Researcher: The target is an archaeal pyruvate kinase C-terminal domain-containing protein.

Target sequence: MEKKIVYFEERGERNTEETLKLAKGRALELGIKHVVVASTSGETGKRAIEVFSGTGINVVVVTHQAGYKQENKLEMKEEYRKFIEERAKLVISSDLFTGVPKLVTQKYGGYSPFNLIADTLRLFSEGMKVCVEIAVMAADAGAIPVDEEVIAIAGTAKGADTAVVLKPANVHRFFDIDIREIIAIPREK

Starting minibinder sequence: FSTEEEELEEALRINRGAARLIIRLLRRFGDGLDPEIRRALRRSLRRARREIRRYERALREYRRRNQ

This is the structural model for those sequences.
Amino acid sequence: MEKKIVYFEERGERNTEETLKLAKGRALELGIKHVVVASTSGETGKRAIEVFSGTGINVVVVTHQAGYKQENKLEMKEEYRKFIEERAKLVISSDLFTGVPKLVTQKYGGYSPFNLIADTLRLFSEGMKVCVEIAVMAADAGAIPVDEEVIAIAGTAKGADTAVVLKPANVHRFFDIDIREIIAIPREK
Amino acid sequence: FSTEEEELEEALRINRGAARLIIRLLRRFGDGLDPEIRRALRRSLRRARREIRRYERALREYRRRNQ
């Protein structure tokens, strides 16, 4: 079976509607039951819920913890949060790629291994790195299973420009994660 | 609270995992990648392998000192 990758000329939120459409189409083709979407303000999360409406697919929206920019404040706008929580699962979690053994990197030098992983994924796109991140965060929250394929959707700065099929993993088994297909990704890095 | 040995073992485990992840990305997607991106992935793999050697040496030296 042929697998098509859609390459966007430019990165960023301009690609949000097409990324969501392509992800929906691939989810239906593969019988995928779970979709994970990155959304800081909630706008992308709302659009994902609307696009996937009527499919029976579990939509999980992942956003930043409270206090990321302002102490005790989520960056997600209240109207989007209410819309999302009424219709989907909302996962609020901290950054995945911050855990580094500090003692040994200070003593022995070397490149932070999670920074290496993040920088490697960014070679594909910023959205690729975020797709892996939100998949693990959603799995650790119990919002998606780890034993079947899901679609992860993310972008650059905001919106969506990257969609992948992957088998998730919990953080303690991070390297069990398996990126299986690229559905859409920007050519611009 | 982890010991220095445990942190060295964890750093080694993560770098070995990173190398395996990069190898899988190259195997699965490498043929479709822009050659420049494929070369950058190979550079990332070489970096992971250097870190593996760094921590293998550090772990051996730590254990020798603390025998």
């Amino acid at each position: 079976m042929e697998k098509k990758i859609v390459y966007f000329e430019e990165r960023g939120e301009r690609n949000t509607e097409e990324t969501l459409k392509l992800a929906k189409g691939r989810a239906l083709e593969l019988g995928i039951k779970h979709v994970v979407v990155a959304s800081t303000s909630g706008e992308t999360g709302k659009r994902a819920i609307e696009v996937f409406s009527g499919t029976g697919i579990n939509v999980v929206v992942v956003t930043h913890q409270a206090g990321y920019k302002q102490e005790n404040k989520l960056e997600m706008k209240e109207e989007y949060r209410k819309f999302i929580e009424e219709r989907a699962k909302l996962v609020i979690s901290s950054d995945l790629f911050t855990g580094v053994p500090k003692l040994v990197t200070q003593k022995y030098g070397g490149y932070s291994p999670f920074n290496l992983i993040a920088d490697t994924l960014r070679l594909f796109s910023e959205g690729m790195k975020v797709c892996v991140e939100i998949a693990v965060m959603a799995a650790d929250a119990g919002a998606i299973p780890v034993d079947e394929e899901v679609i992860a959707i993310a972008g650059t700065a905001k919106g969506a420009d990257t969609a992948v099929v992957l088998k998730p993993a919990n953080v303690h088994r991070f390297f069990d994660i398996d990126i299986r297909e690229i559905i859409a990704i920007p050519r611009e890095k | 609270f982890s010991t220095e040995e445990e942190e060295l073992e964890e750093a080694l485990r993560i770098n070995r995992g990173a190398a395996r992840l990069i190898i899988r990305l190259l195997r699965r997607f490498g043929d479709g990648l822009d050659p420049e991106i494929r070369r950058a992935l190979r550079r990332s793999l070489r970096r992971a392998r250097r870190e593996i050697r760094r921590y293998e040496r550090a772990l051996r030296e730590y254990r020798r000192r603390n025998q």

Modeller: All structures and outcomes here are computed predictions, not laboratory measurements.

Researcher: What happens with p.Leu25Met and p.Ala48Arg? Binder Leu25, in helix 1, rests on target Phe124, while Ala48, in helix 2, grazes target Leu116.

Modeller: Predicted affinity decreases sharply, so the starting design remains the reference. Met25 adds target Ile179 and Arg48 lies against Leu116, but the binder shifts and its Glu4 loses its bonds to target Lys107 and Tyr108. The longer side chains may displace the helices.

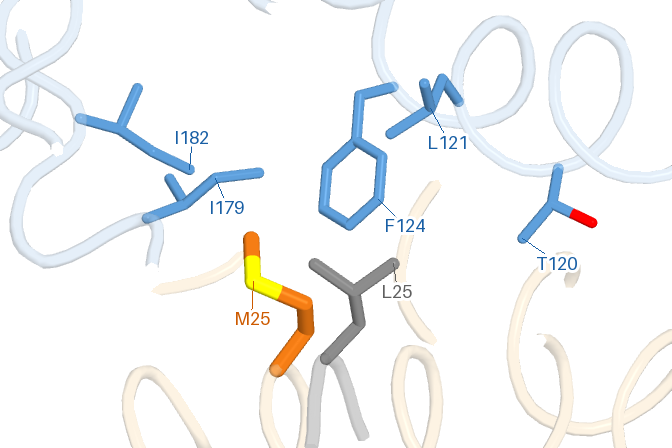
Binder substitution p.Leu25Met near target Phe124 and Ile179, with the old side chain gray, the new one orange and target residues blue. The close-ups each come from a single predicted structure, whose polar contacts are dashed; the text follows the consensus of the predictions, so the two can differ.

Researcher: And p.Ile14Leu with p.Arg65Asp? Binder Ile14 meets target Pro113, Phe114 and Phe175, and Arg65, near the end of helix 2, is close to target Lys107.

Modeller: The pair is predicted to stabilize the complex and becomes the reference. Leu14 keeps the same hydrophobic partners, and Asp65 makes no lasting contact. Removing repulsion between positive charges may help, as may leucine's shape, but their effects cannot be separated.

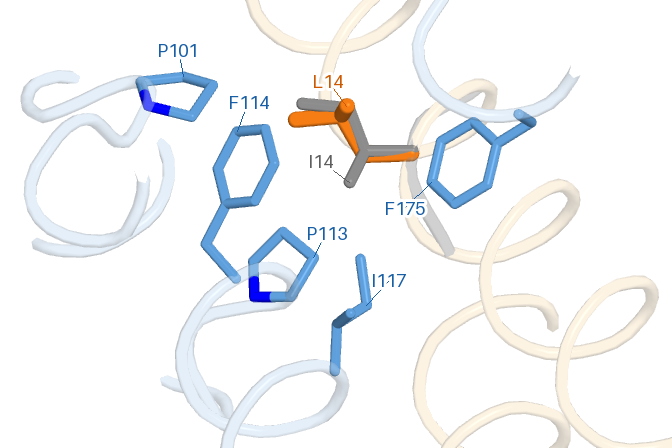
Binder p.Ile14Leu beside target Pro113, Phe114 and Phe175.

Researcher: How about p.Phe29Ala and p.Gly32Tyr? At the end of binder helix 1, Phe29 contacts target Phe124, Ile179 and Ile182, and Gly32 skims target Tyr7.

Modeller: Predicted affinity decreases greatly, and the binder cannot be placed reliably. Alanine probably leaves a hydrophobic patch uncovered, while tyrosine may not suit the turn out of the helix.

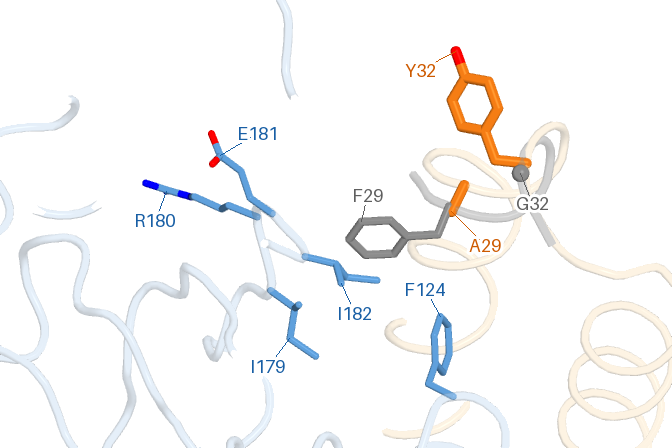
Binder p.Phe29Ala and p.Gly32Tyr laid onto the reference pose, near target Phe124, Ile179 and Ile182.

Researcher: Take p.Gly17Ala and p.Ser44Met. Binder Gly17 lightly brushes target Phe175, and Ser44, in helix 2, hydrogen-bonds to target Thr120.

Modeller: Predicted affinity is essentially unchanged, and the reference stands. Ala17 leans on Phe175, and Met44 trades the hydrogen bond for contact with target Leu116 and Asp119. The gains and losses may cancel.

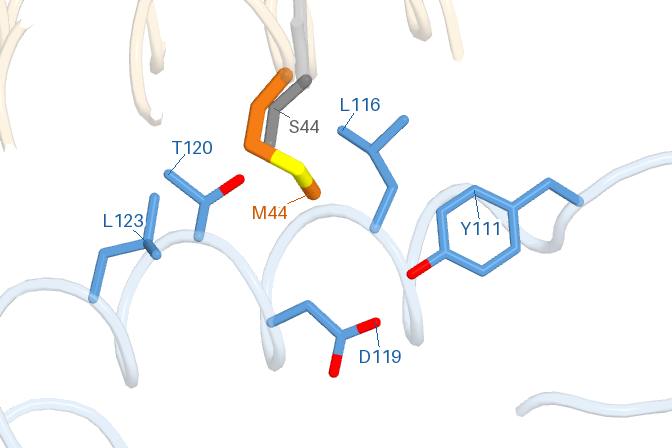
Binder p.Ser44Met among target Leu116, Asp119 and Thr120.

Researcher: What of p.Glu7Met and p.Ile37Thr? Early in binder helix 1, Glu7 touches target Pro101, Leu103 and Val104, hydrogen-bonding to the backbone of the latter two. Ile37, in helix 2, meets target Leu123.

Modeller: Predicted affinity increases, making this the new reference. Met7 retains only Val104, Thr37 still meets Leu123, and binder Glu4 settles against target Tyr108. Methionine may suit this hydrophobic spot better than a carboxylate that must shed water, though the contacts alone do not explain the gain.

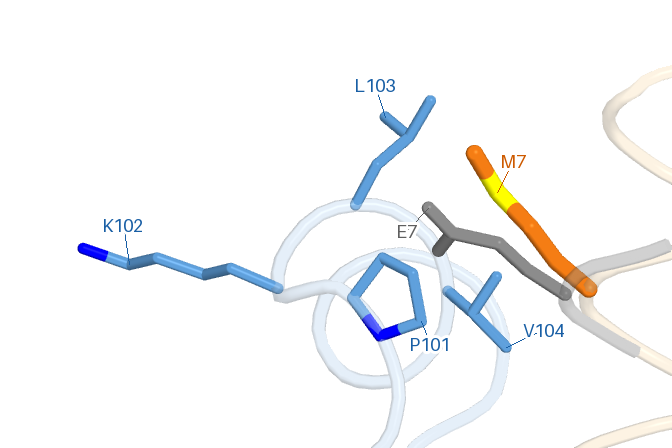
Binder p.Glu7Met near target Pro101, Leu103 and Val104.

Researcher: Consider p.Leu14Ile and p.Phe29His. Binder Leu14 now touches target Pro113 and Phe175, while Phe29 covers target Phe124 and the strand from Ile179 to Ile182.

Modeller: These are predicted to destabilize the complex. Ile14 adds target Phe114. His29 loses Glu181 and hydrogen-bonds to the Ile179 backbone, while binder Arg28 loses its own bond there and approaches the like-charged target Arg180. A polar ring may fit this patch poorly, although the reversion at 14 could contribute.

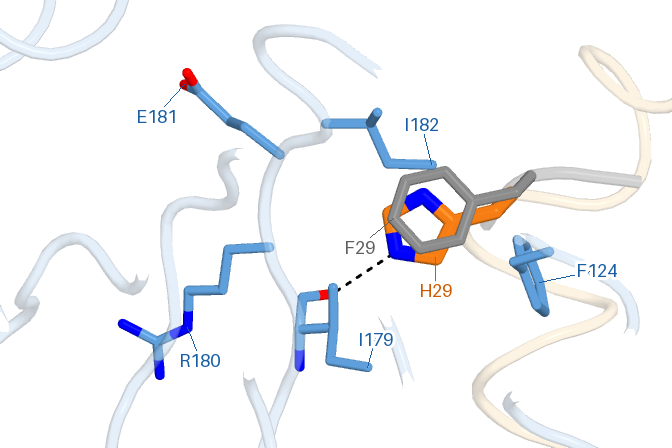
Binder p.Phe29His beside target Phe124 and Ile179 to Ile182.

Researcher: What do p.Glu51Asp and p.Tyr62Trp do? In binder helix 2, Glu51 lies against the target loop at Gly110 and Tyr111, and Tyr62 just reaches target Tyr108.

Modeller: Neither a gain nor a loss is predicted, so neither is kept. Asp51 touches Gly110 and hydrogen-bonds to the Tyr111 backbone, so the shorter acid apparently suffices. Trp62 stays peripheral.

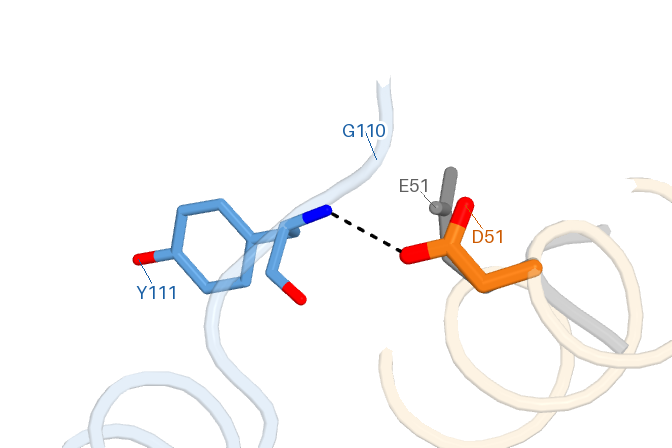
Binder p.Glu51Asp next to target Gly110 and Tyr111.

Researcher: And p.Leu8Ile with p.Leu25Gln? Binder Leu8 contacts target Tyr108, and Leu25 contacts target Phe124.

Modeller: This candidate is predicted to destabilize the complex severely, and no dependable binding arrangement emerges. Burying a polar amide against Phe124 is plausibly costly, and isoleucine's branching near the backbone may also disturb helix 1.

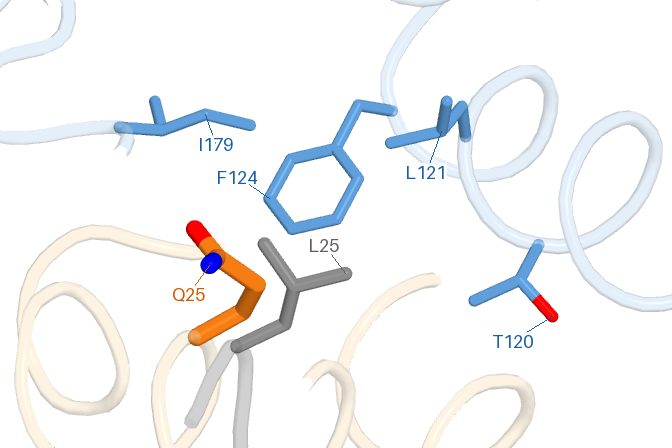
Binder p.Leu25Gln near target Leu121, Phe124 and Ile179.

Researcher: How do p.Arg24Phe and p.Gly32Leu fare? Binder Arg24 hydrogen-bonds to the backbone of target Ile177 and forms a salt bridge with Asp178. Gly32 lies at the edge of target Tyr7.

Modeller: There is a large decrease in predicted affinity, with the binder's position left uncertain. Phenylalanine can make neither of arginine's polar interactions, and a bulky residue at 32 may again strain the turn.

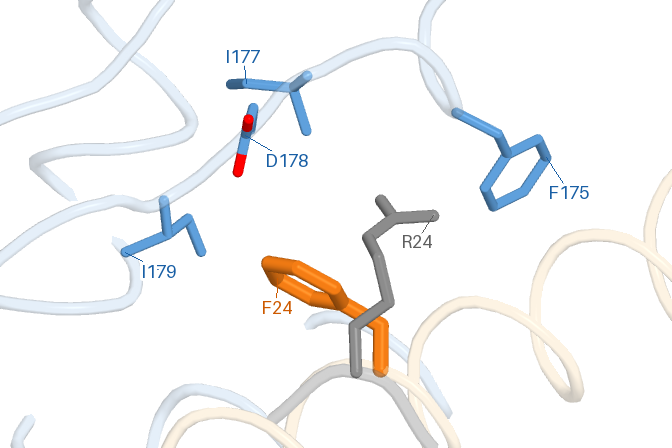
Binder p.Arg24Phe near target Phe175, Ile177 and Asp178.

Researcher: Suppose the substitutions are p.Arg24Leu and p.Ala48Asp, changing that same binder arginine and the alanine beside target Leu116.

Modeller: Predicted affinity decreases steeply. Leu24 only grazes target Asp178, and Asp48 hardly meets Leu116. Binder Ala18 and Tyr55 also lose target Ile117 and Val104, respectively. Both candidates lacking Arg24 suggest its bonds matter, though here a charge beside hydrophobic Leu116 could hurt too.

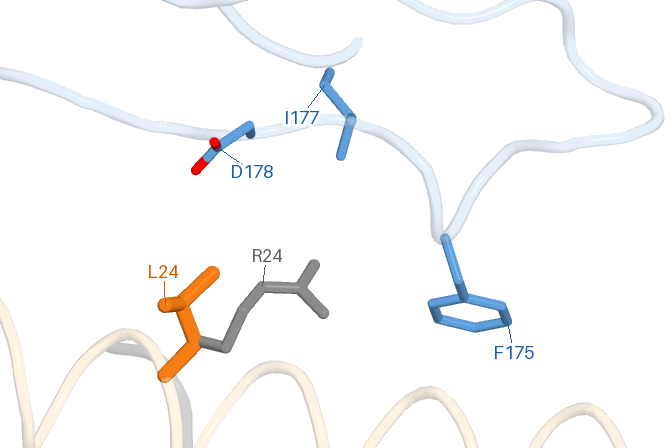
Binder p.Arg24Leu beside target Ile177 and Asp178.

Researcher: What about p.Gly17Ser and p.Arg28Ile? Binder Gly17 is next to target Phe175. Arg28 forms a salt bridge with target Asp178, hydrogen-bonds to the Ile179 backbone and touches Arg180.

Modeller: Together they are predicted to destabilize the complex. Ser17 contacts Phe175, but Ile28 only skims Ile179 and Arg180. Helix 1 gains hydrophobic contacts elsewhere, which apparently cannot replace the polar bonds to this strand.

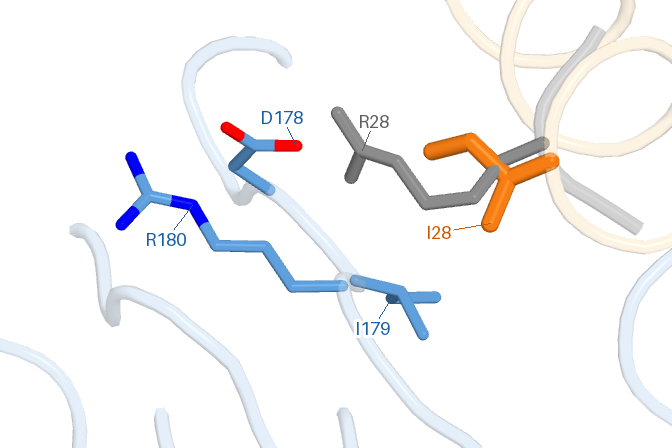
Binder p.Arg28Ile near target Asp178, Ile179 and Arg180.

Researcher: Take p.Phe29Leu and p.Ala40Gly. Binder Phe29 spans target Phe124 and Ile179 to Ile182, and Ala40 sits against target Leu123.

Modeller: Predicted affinity holds about level, leaving the reference in place. Leu29 keeps all those partners except Arg180, while Gly40 makes little contact with Leu123. Position 29 seems to need hydrophobic bulk more than an aromatic ring.

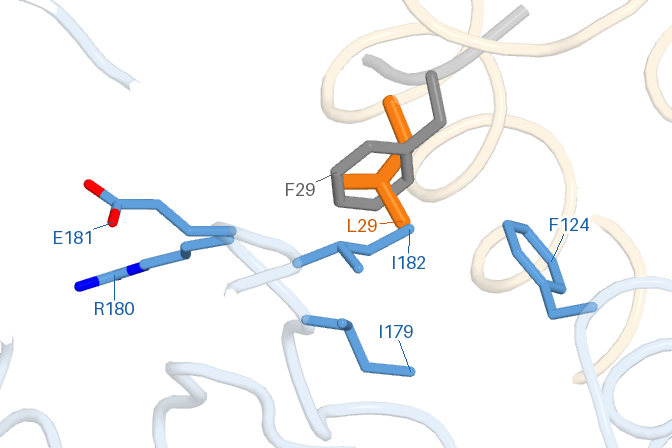
Binder p.Phe29Leu against target Phe124, Ile179 and Ile182.

Researcher: And p.Leu14Met with p.Tyr62Trp? Binder Leu14 meets target Pro113 and Phe175, and Tyr62 lies on the fringe of target Tyr108.

Modeller: The complex is predicted to be about as stable, and the reference is retained. Met14 keeps Pro113 and exchanges Phe175 for target Phe114, probably an even hydrophobic trade. Trp62 again makes only glancing contact.

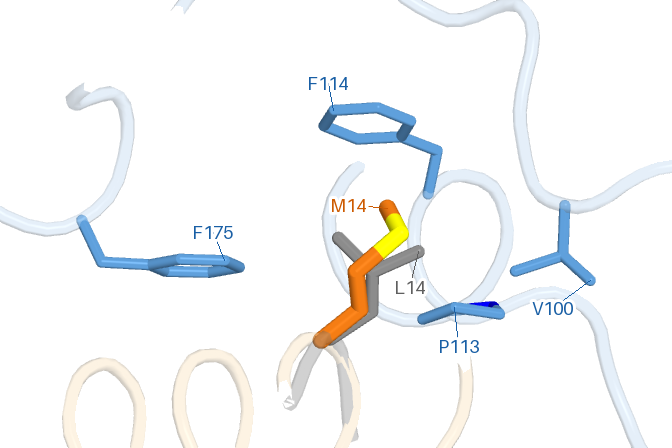
Binder p.Leu14Met among target Pro113, Phe114 and Phe175.

Researcher: What follows from p.Gly17Leu and p.Ser44Tyr? Binder Gly17 brushes target Phe175, and Ser44 has its hydrogen bond to target Thr120.

Modeller: Predicted affinity decreases. Leu17 contacts Phe175, and Tyr44 spreads over target Leu116, Asp119 and Leu123 without the Thr120 bond. Since alanine and methionine are tolerated together at these positions, this bulkier pair may crowd the interface.

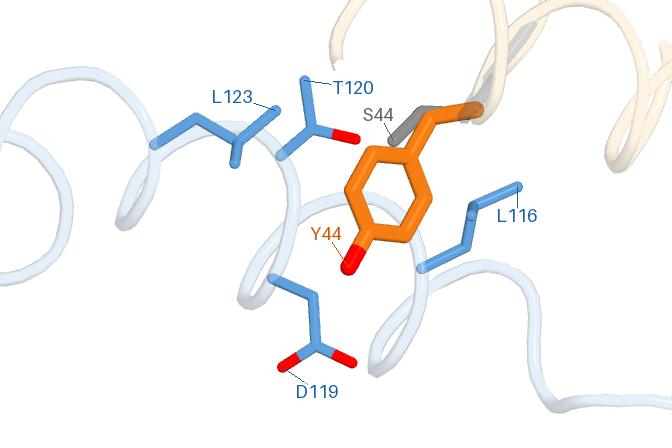
Binder p.Ser44Tyr near target Leu116, Asp119, Thr120 and Leu123.

Researcher: Consider p.Ala48Met and p.Arg54Asn. Binder Ala48 borders target Leu116. Further along helix 2, Arg54 hydrogen-bonds to the backbone of target Tyr108 and lies across Gly109 and Gly110.

Modeller: A large destabilization is predicted. Met48 contacts Leu116, but Asn54 seems too short to hold the loop, and binder Glu4 loses target Lys107 and Tyr108. Glu4 also lets go in the Arg48 candidate, so bulk at 48 may share the blame.

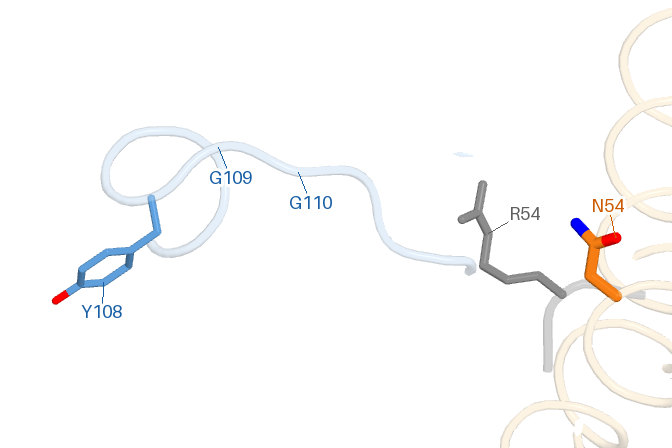
Binder p.Arg54Asn beside target Tyr108, Gly109 and Gly110.

Researcher: How about p.Glu51Ala and p.Tyr55Arg? Binder Glu51 meets target Gly110 and Tyr111, while Tyr55 touches target Val104 and hydrogen-bonds to the Gly109 backbone.

Modeller: The substitutions are predicted to destabilize the complex. Neither new residue holds a persistent contact, and binder Glu4 again detaches from target Lys107 and Tyr108. The glycine-rich loop exposes its backbone, which probably favors well-placed polar partners.

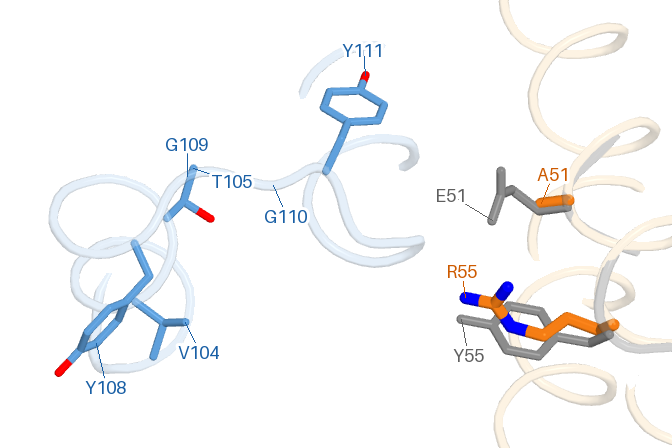
Binder p.Tyr55Arg and p.Glu51Ala near target Val104, Gly109, Gly110 and Tyr111.

Researcher: And p.Ala11Met with p.Leu41Val? Binder Ala11, in helix 1, has no stable target partner. Leu41, in helix 2, contacts target Leu123 and Phe124.

Modeller: Predicted affinity increases, and this candidate becomes the reference. Met11 reaches target Val104 and Pro113. Val41 keeps only Leu123, while binder Ile22 and Ser44 come to rest on target Thr120. Methionine may fill an empty hydrophobic space and valine may let the helices settle, but neither is assessed alone.

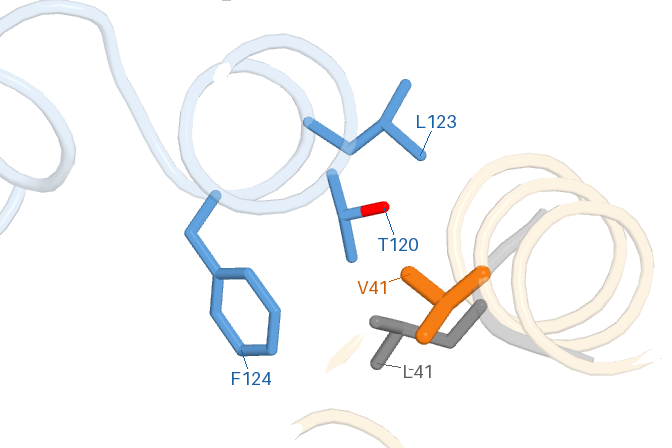
Binder p.Leu41Val near target Thr120, Leu123 and Phe124.

Researcher: Which design is best overall?

Modeller: That latest reference, which carries p.Glu7Met, p.Ala11Met, p.Ile14Leu, p.Ile37Thr, p.Leu41Val and p.Arg65Asp. Its predicted affinity is far higher than the starting design's, and its interface is modelled with confidence.

Final sequence: FSTEEEMLEEMLRLNRGAARLIIRLLRRFGDGLDPETRRAVRRSLRRARREIRRYERALREYRRDNQ

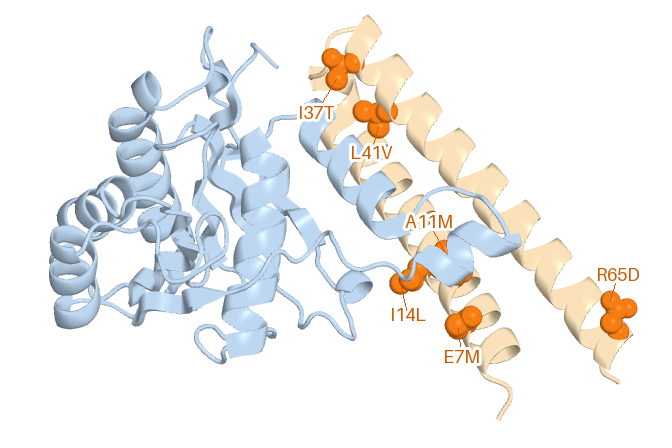
The final complex, with the target pale blue, the binder pale orange and side chains that differ from the start as orange spheres.

Researcher: What does this target want from a binder?

Modeller: The predictions favor a hydrophobic face with polar anchors, though paired substitutions leave each position's share uncertain. Binder Met7, Met11 and Leu14 cover target Val104, Pro113, Phe114 and Phe175. Leucine at binder position 25 covers target Phe124, and phenylalanine or leucine at 29 covers Ile179 and Ile182. Modest side chains at 37, 40 and 41 suffice around target Leu123.

Among the anchors, binder Arg24 and Arg28 hold target Asp178 and the neighboring backbone, and binder Glu4 holds target Lys107 and Tyr108. An acid at binder position 51, with Arg54 and Tyr55, engages the target backbone from Tyr108 to Tyr111.

The predictions argue against removing these anchors, putting polar residues at binder positions 25 or 29, shrinking 29 to alanine, enlarging Gly32 or Ala48, and adding much bulk at 17 and 44 together. A positive charge near target Lys107 is also probably best avoided.